Single edits to a nanobody against a Leuconostoc helix-turn-helix regulator

The target was a helix-turn-helix transcriptional regulator from Leuconostoc, possibly a single domain of the full protein.

Target sequence: MAWFYFKTIQSYRINNFLPLATRIKSYINEHICDNILLADIAEAVHTSKKNLNPAFKAEFGVTITQFIRSAKIDRAKEILVISDAAIPEIASHLAFSTPSYFIKTFKNITGMTPNYFRNNFLSLTASQ

Starting nanobody (VHH), numbered sequentially rather than by an antibody scheme: EVQLVESGGGLVQAGGSLRLSCVASGIITDLTILAWYRQPPGNERDWVATIWRDITIYADSVKGRFTVSRDNAKNTLYLQMNSLEPEDTATYYCWDKNRRIWGQGTLVTVSS

Predicted complex (target, then binder):
């Protein structure tokens, strides 16, 4: 009886009483392959768009847009290693508007192009 | 030694559907990088789709028509192929990237 009550309260507390910033981050991670709009996040976490970035930046130190780009690039690194997907296919999979924007964003964040990263992954990891 | 065995290939008319299976003789998990490749007659082997953890990704030529999935309890990788076109005619291979092993292939022929 007490264990069921305790588990039910903890489950409810994690899902319904998590800090706003944590709920925003969870939404982003669950939808990383989608075109993520602030309006969609606001609806999912039951707040206004104007409240999103202040709460997120206070907790994580970056804007939501910065976090989304970084998270998509981290996912792109995985896809580059595990598959033979072409660069435009990866860009489309992660809902980038164009392959050119994906390449620019990838290079901005990692310092290298997606093709260079794929072709030199073992050498890059071995230097560590 | 782990082996991969594809099945489910055959002759199908354009617009039809087919489901391929690839059974592994060893354990597969969500950490196993599994893929489908295909080799059209007289051409090189082309990547079709990959599944790993929560990631599924497809070549543009099959996106929206093909679905890769797995059943780890059965050590089986699947490829559901819908709206088949004559250019989908190929020998289909499954690939385990972790173990670096290929299946023997299963022939799919799509007639017009």
């Amino acid at each position: 009886m007490a264990w069921f009550y305790f588990k039910t309260i903890q489950s409810y507390r994690i899902n319904n009483f998590l800090p706003l910033a944590t709920r925003i981050k969870s939404y982003i991670n669950e939808h990383i392959c989608d075109n993520i709009l602030l309006a969609d996040i606001a609806e999912a976490v039951h707040t206004s768009k104007k409240n999103l970035n202040p709460a997120f930046k206070a907790e994580f130190g970056v804007t939501i847009t910065q976090f989304i780009r970084s998270a998509k690039i981290d996912r792109a690194k995985e896809i580059l290693v595990i598959s033979d997907a072409a660069i435009p296919e990866i860009a489309s999979h992660l809902a980038f508007s164009t392959p050119s924007y994906f390449i620019k964003t990838f290079k901005n964040i990692t310092g290298m192009t997606p093709n260079y990263f794929r072709n030199n992954f073992l050498s890059l990891t071995a230097s560590q | 030694e782990v082996q991969l065995v594809e099945s489910g290939g055959g002759l199908v008319q354009a617009g039809g559907s087919l489901r391929l299976s690839c059974v592994a003789s060893g354990i597969i998990t969500d950490l196993t990088i599994l893929a489908w490749y295909r080799q059209p007659p007289g051409n090189e082997r082309d990547w079709v789709a990959t599944i790993w953890r929560d990631i599924t990704i497809y070549a543009d030529s099959v996106k929206g028509r093909f679905t890769v999935s797995r059943d780890n309890a059965k050590n089986t990788l699947y490829l559901q192929m819908n709206s088949l076109e004559p250019e989908d005619t190929a020998t289909y291979y499954c690939w385990d990237k972790n173990r670096r092993i290929w299946g023997q292939g299963t022939l799919v022929t799509v007639s017009s």

All structures, and all verdicts on whether an edit strengthened, weakened or maintained binding, came from computation rather than measurement.

The first mutant, I33L in CDR1, was predicted to impair binding severely. In the starting design, binder I33 packed against I82 in a target helix, whereas the mutant could not be placed reliably on the target. Leucine matches isoleucine in size and hydrophobicity but branches farther from the backbone, so shape may have mattered here.

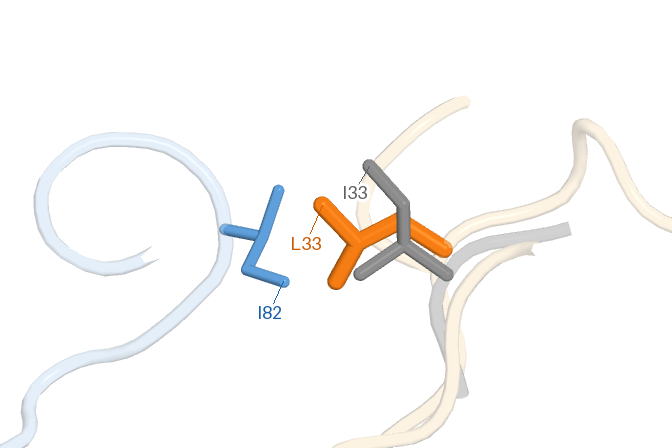
The I33L edit beside target I82, with the old side chain in gray, the new one in orange and target residues in blue. In every panel, a dashed line is a polar contact in that particular model; only those that persist from model to model count as bonds in the text.

With I55Y in CDR2, computed binding went down sharply. The isoleucine had rested against target R75 and I82, and the tyrosine mutant gave no dependable model of the complex. A long aromatic ring may have been difficult to accommodate against this helical surface.

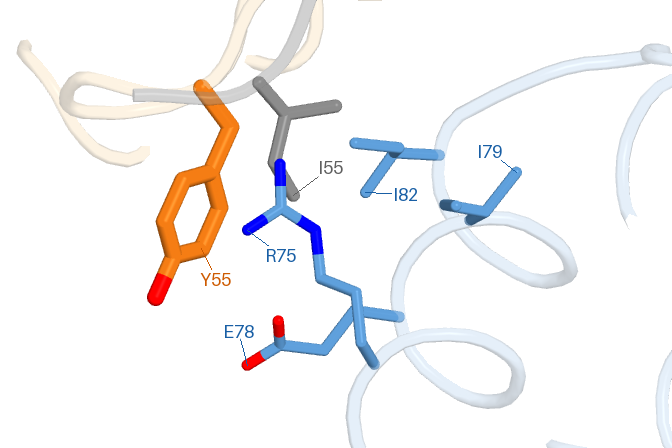
The I55Y edit with target R75, E78, I79 and I82.

I57L, also in CDR2, was strongly disfavored by the calculation. Binder I57 lay in a largely hydrophobic patch formed by target I79, A85, I90 and H93. With leucine the binding mode became uncertain, suggesting that hydrophobicity alone was not enough to fit this patch.

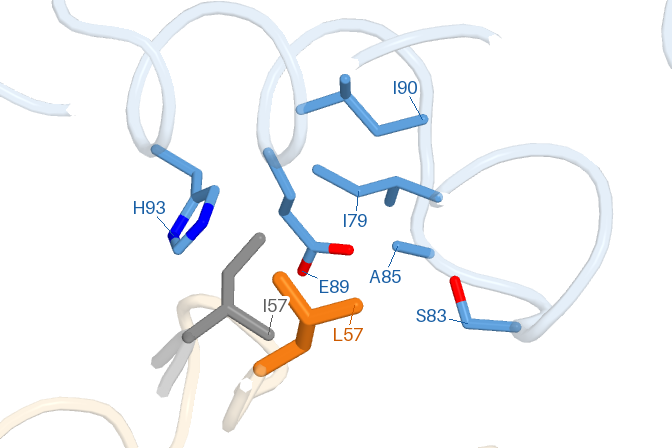
The I57L edit among target I79, S83, A85, E89, I90 and H93.

Predicted affinity decreased with the CDR2 edit R53Y. The arginine had formed a salt bridge with target E78, while the uncharged tyrosine made no persistent contact. The neighboring salt bridge between binder D54 and target R75 also disappeared, so weaker charge pairing across the loop was a plausible cause.

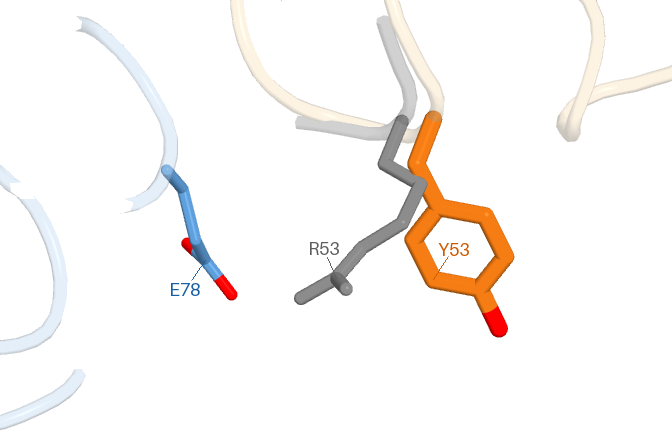
The R53Y edit near target E78.

The I33F mutant was predicted to be highly deleterious. The contact of isoleucine with target I82 gave way to a complex that could not be modelled with confidence. Since leucine had fared similarly, the bulk of the ring was probably not the whole explanation.

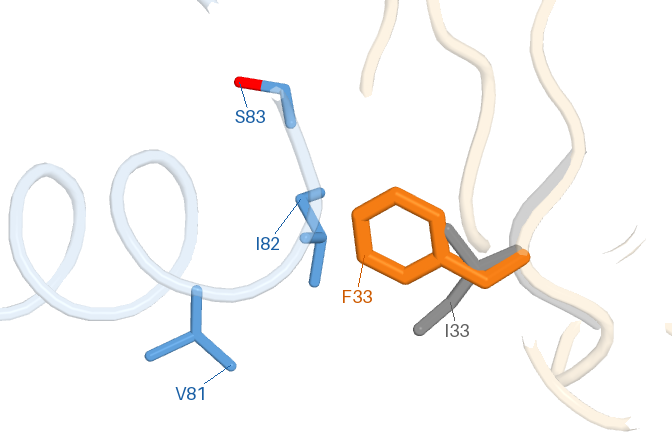
The I33F mutant laid onto the earlier design's pose, with target V81, I82 and S83.

Computed binding fell steeply for I57T, and no trustworthy pose emerged. Threonine retains the beta branch of isoleucine but is shorter and carries a hydroxyl. It would presumably have covered less of target I79, A85, I90 and H93 while bringing a polar group into mostly nonpolar surroundings.

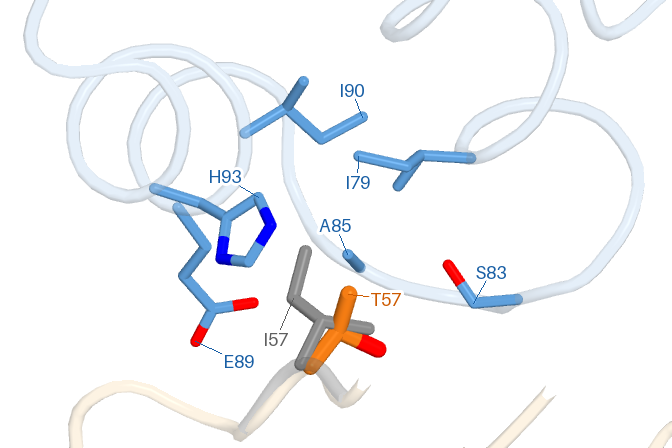
The I57T mutant overlaid on the earlier design's pose, with target I79, S83, A85, E89, I90 and H93.

T56I in CDR2 was predicted to improve binding, and this mutant replaced the starting design as the running best. Both threonine and isoleucine only grazed target H93, so the contacts did not explain the gain. An indirect effect on the loop, between the interface residues I55 and I57, was possible.

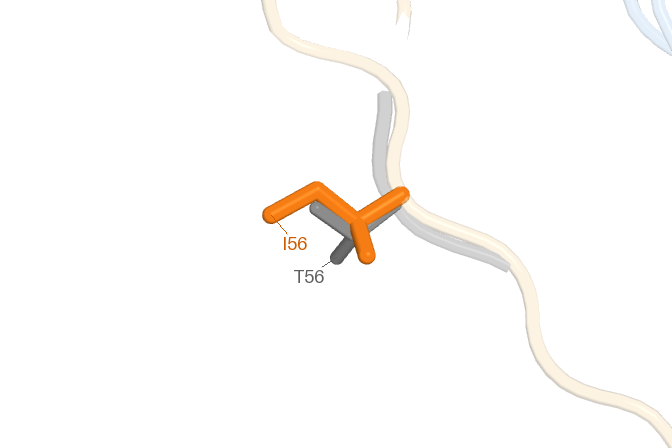
The T56I edit, with no target residue near enough to be drawn.

Adding T50M in CDR2 caused a large drop in predicted affinity. The compact threonine had packed against target I82 and the adjoining loop residue S83. Methionine left the nanobody without a well-defined position, perhaps because there was little room for a longer side chain.

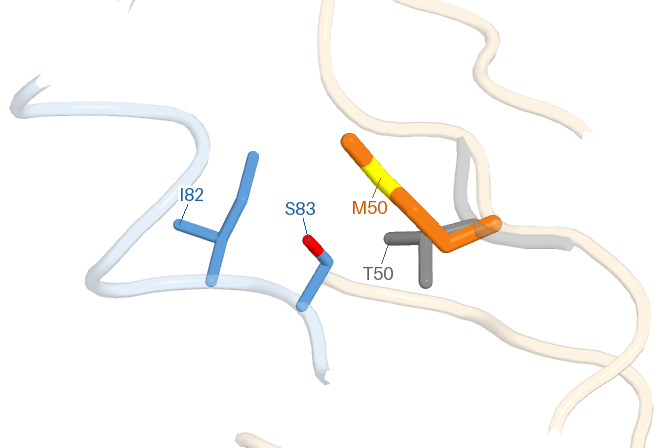
The T50M edit beside target I82 and S83.

I57S was predicted to impair binding greatly, and the model of the complex was unreliable. Small, polar serine could hardly reproduce the packing of isoleucine against target I79, A85, I90 and H93. Together with the leucine and threonine mutants, this implied a need for both nonpolar volume and a particular shape.

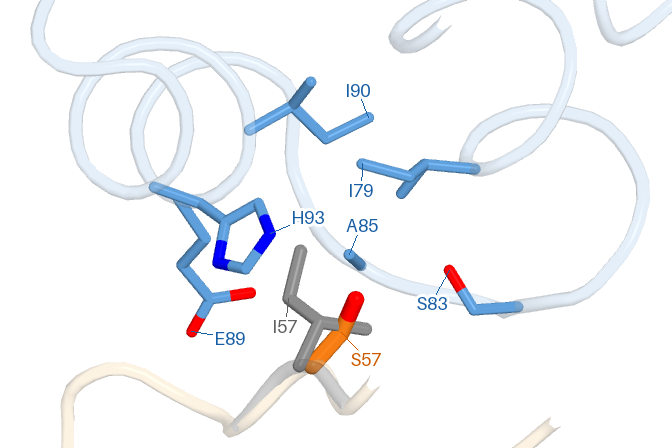
The I57S mutant superimposed on the earlier design's pose, with target I79, S83, A85, E89, I90 and H93.

The CDR2 edit W52V was predicted to be neutral and was not carried forward. Tryptophan had packed against target E78 and I82, whereas valine only brushed I82. The large indole ring therefore seemed to provide little net benefit despite the surface it covered.

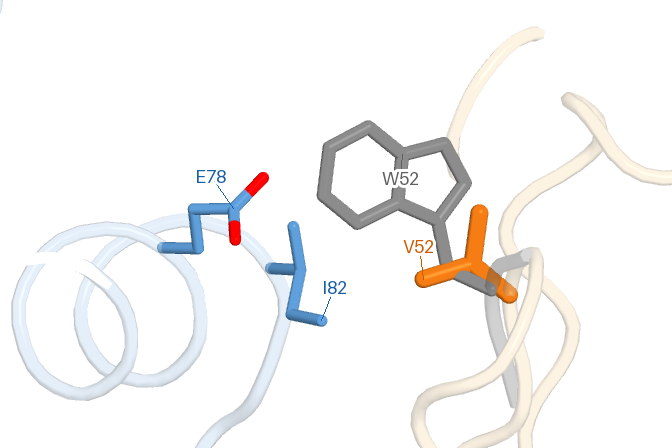
The W52V edit with target E78 and I82.

The calculation heavily disfavored T50F. As with methionine, replacing the threonine that lay against target I82 and S83 produced no credible binding mode. The two replacements differed in flexibility but were both larger and lacked the hydroxyl, so either crowding or the loss of that group could have been responsible.

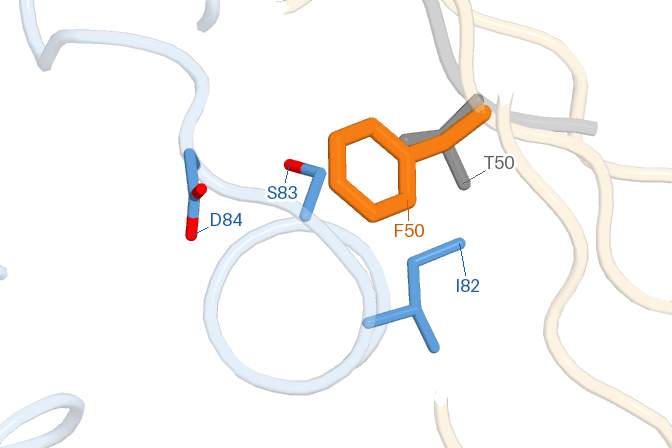
The T50F edit near target I82, S83 and D84.

Predicted affinity increased with W52Y, which joined T56I in the running best. Tyrosine kept the packing that tryptophan had made on target I82 but not that on E78. Elsewhere, binder framework residue Y37 gained packing against target D84, and binder I57 lost its contact with A85. The smaller ring may have let the nanobody settle slightly differently while still covering I82.

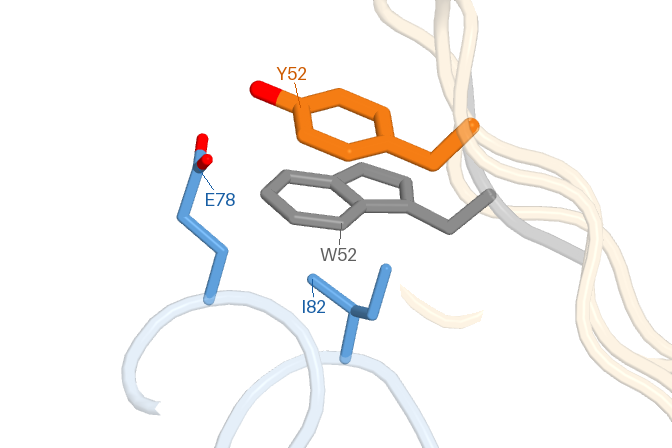
The W52Y edit with target E78 and I82.

R53L was predicted to be deleterious. Arginine had paired with target E78, although it also lay close to the like charge of target R75. Leucine removed both interactions and packed against target F4 instead. Neither the new hydrophobic contact nor any relief of repulsion appeared to make up for the missing positive charge.

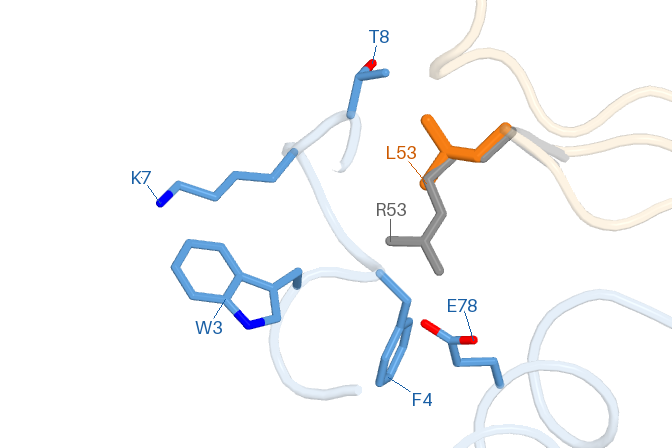
The R53L edit with target W3, F4, K7, T8 and E78.

For A59N, at the end of CDR2, computed binding went down. Alanine and asparagine each made only marginal contact with target E89, and binder I57 regained its packing on A85. These contacts offered no clear reason for the decline.

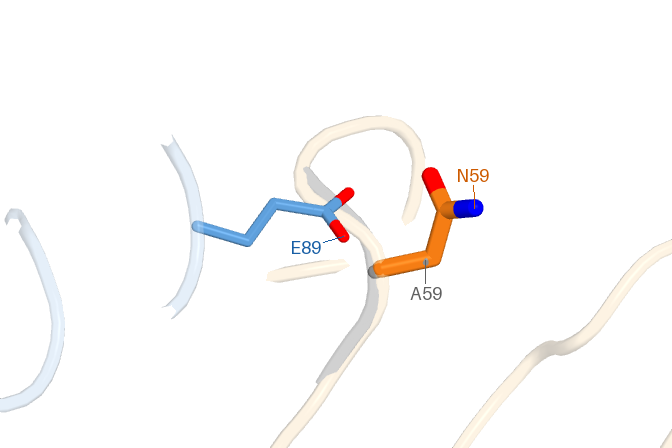
The A59N edit beside target E89.

I55Y, now made in the T56I/W52Y background, again lowered predicted affinity by a wide margin. This time a pose was obtained, in which tyrosine retained the packing of isoleucine on target R75, E78 and I82 and added a hydrogen bond to E78. However, binder D54 lost its salt bridge with R75 and binder I57 lost its packing on I90. The ring seemed to gain a local interaction at the expense of its neighbors.

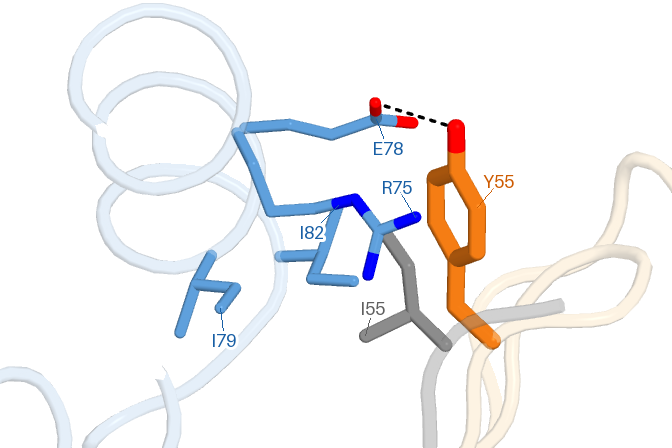
The I55Y edit with target R75, E78, I79 and I82.

Computed binding was essentially unchanged by L31D in CDR1, and the edit was not retained. Neither leucine nor aspartate contacted the target consistently. The salt bridge between binder R53 and target E78 was lost without an evident penalty, a caution against attributing too much to that one pairing.

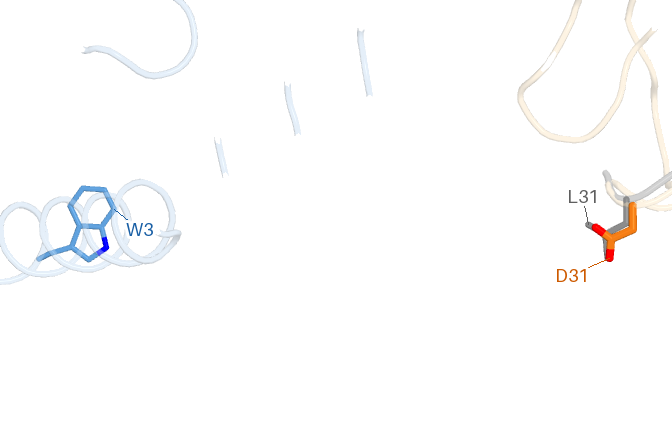
The L31D edit with target W3.

I33M was disfavored by the calculation. Methionine packed against target I82, as isoleucine had, so the contacts alone did not account for the loss. Its flexible chain may have adapted to the site more readily than leucine or phenylalanine had in the starting design, although none of these matched the beta-branched original.

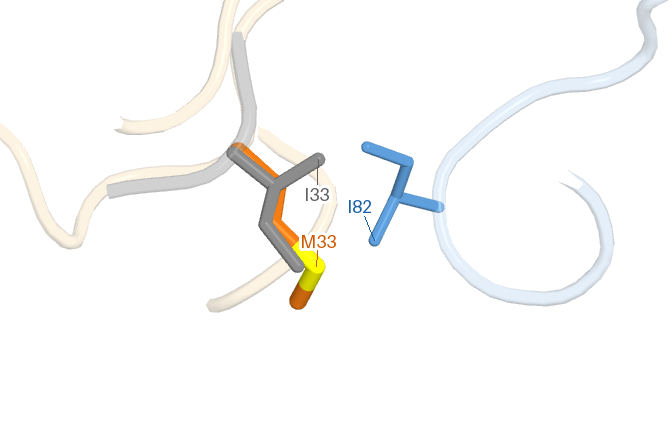
The I33M edit beside target I82.

R53K left predicted affinity about the same, and the running best kept its arginine. Lysine preserved the salt bridge with target E78 and no longer approached target R75 closely. Set against the tyrosine and leucine mutants, this suggested that positive charge mattered more than the identity of the basic residue.

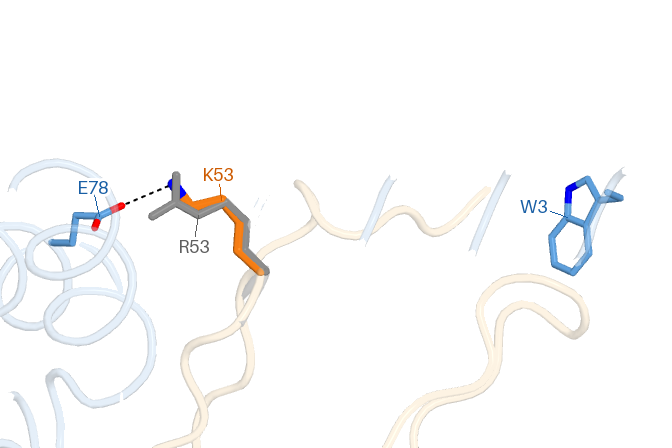
The R53K edit with target W3 and E78.

The CDR2 edit D54Y was predicted to impair binding. Aspartate had formed a salt bridge with target R75, whereas tyrosine packed against that arginine and hydrogen-bonded to it. The bridge from binder R53 to target E78 was also lost. A neutral aromatic residue was apparently an inadequate substitute for the negative charge.

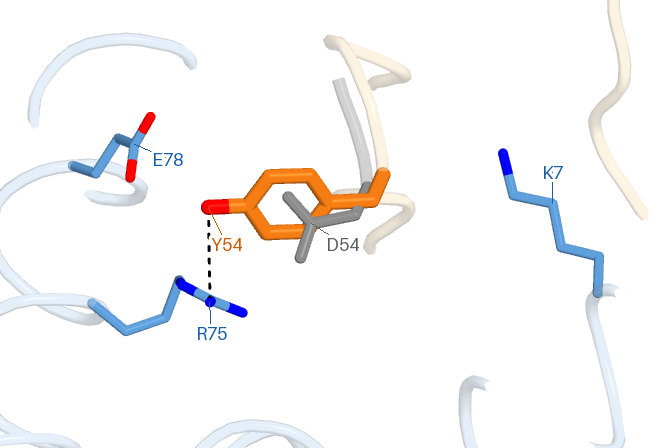
The D54Y edit with target K7, R75 and E78.

The best design overall was W52Y/T56I. Its computed binding was far above that of the starting nanobody, and its interface was modelled with confidence.

Final sequence: EVQLVESGGGLVQAGGSLRLSCVASGIITDLTILAWYRQPPGNERDWVATIYRDIIIYADSVKGRFTVSRDNAKNTLYLQMNSLEPEDTATYYCWDKNRRIWGQGTLVTVSS

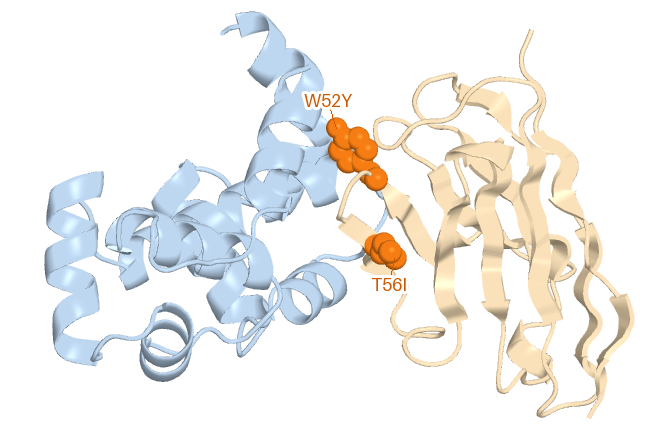
The whole final complex, with the target in pale blue, the binder in pale orange and the side chains that differ from the start as orange spheres.

Overall, the predictions favored close nonpolar packing around target I82, which was contacted by binder I33, T50, Y52, I55 and the CDR3 residue K97, and on the patch of target I79, I90 and H93 covered by binder I57. They favored isoleucine at binder positions 33, 55 and 57, a compact threonine at 50, and tyrosine over tryptophan or valine at 52. Isoleucine at 56 and alanine at 59 were preferred for reasons the contacts did not reveal.

Alongside this core, the calculation favored complementary charges, with arginine or lysine at binder position 53 facing target E78 and aspartate at 54 facing target R75. Framework residues completed the interface, with Y37 on target D84, W47 on target S83, D84 and A85, and D60 on target E89, but their side-chain preferences were not tested. The predictions argued against bulkier residues at 50 and 55, small polar residues at 57, uncharged replacements at 53 and 54, and even the seemingly conservative exchange of isoleucine for leucine at 33 and 57.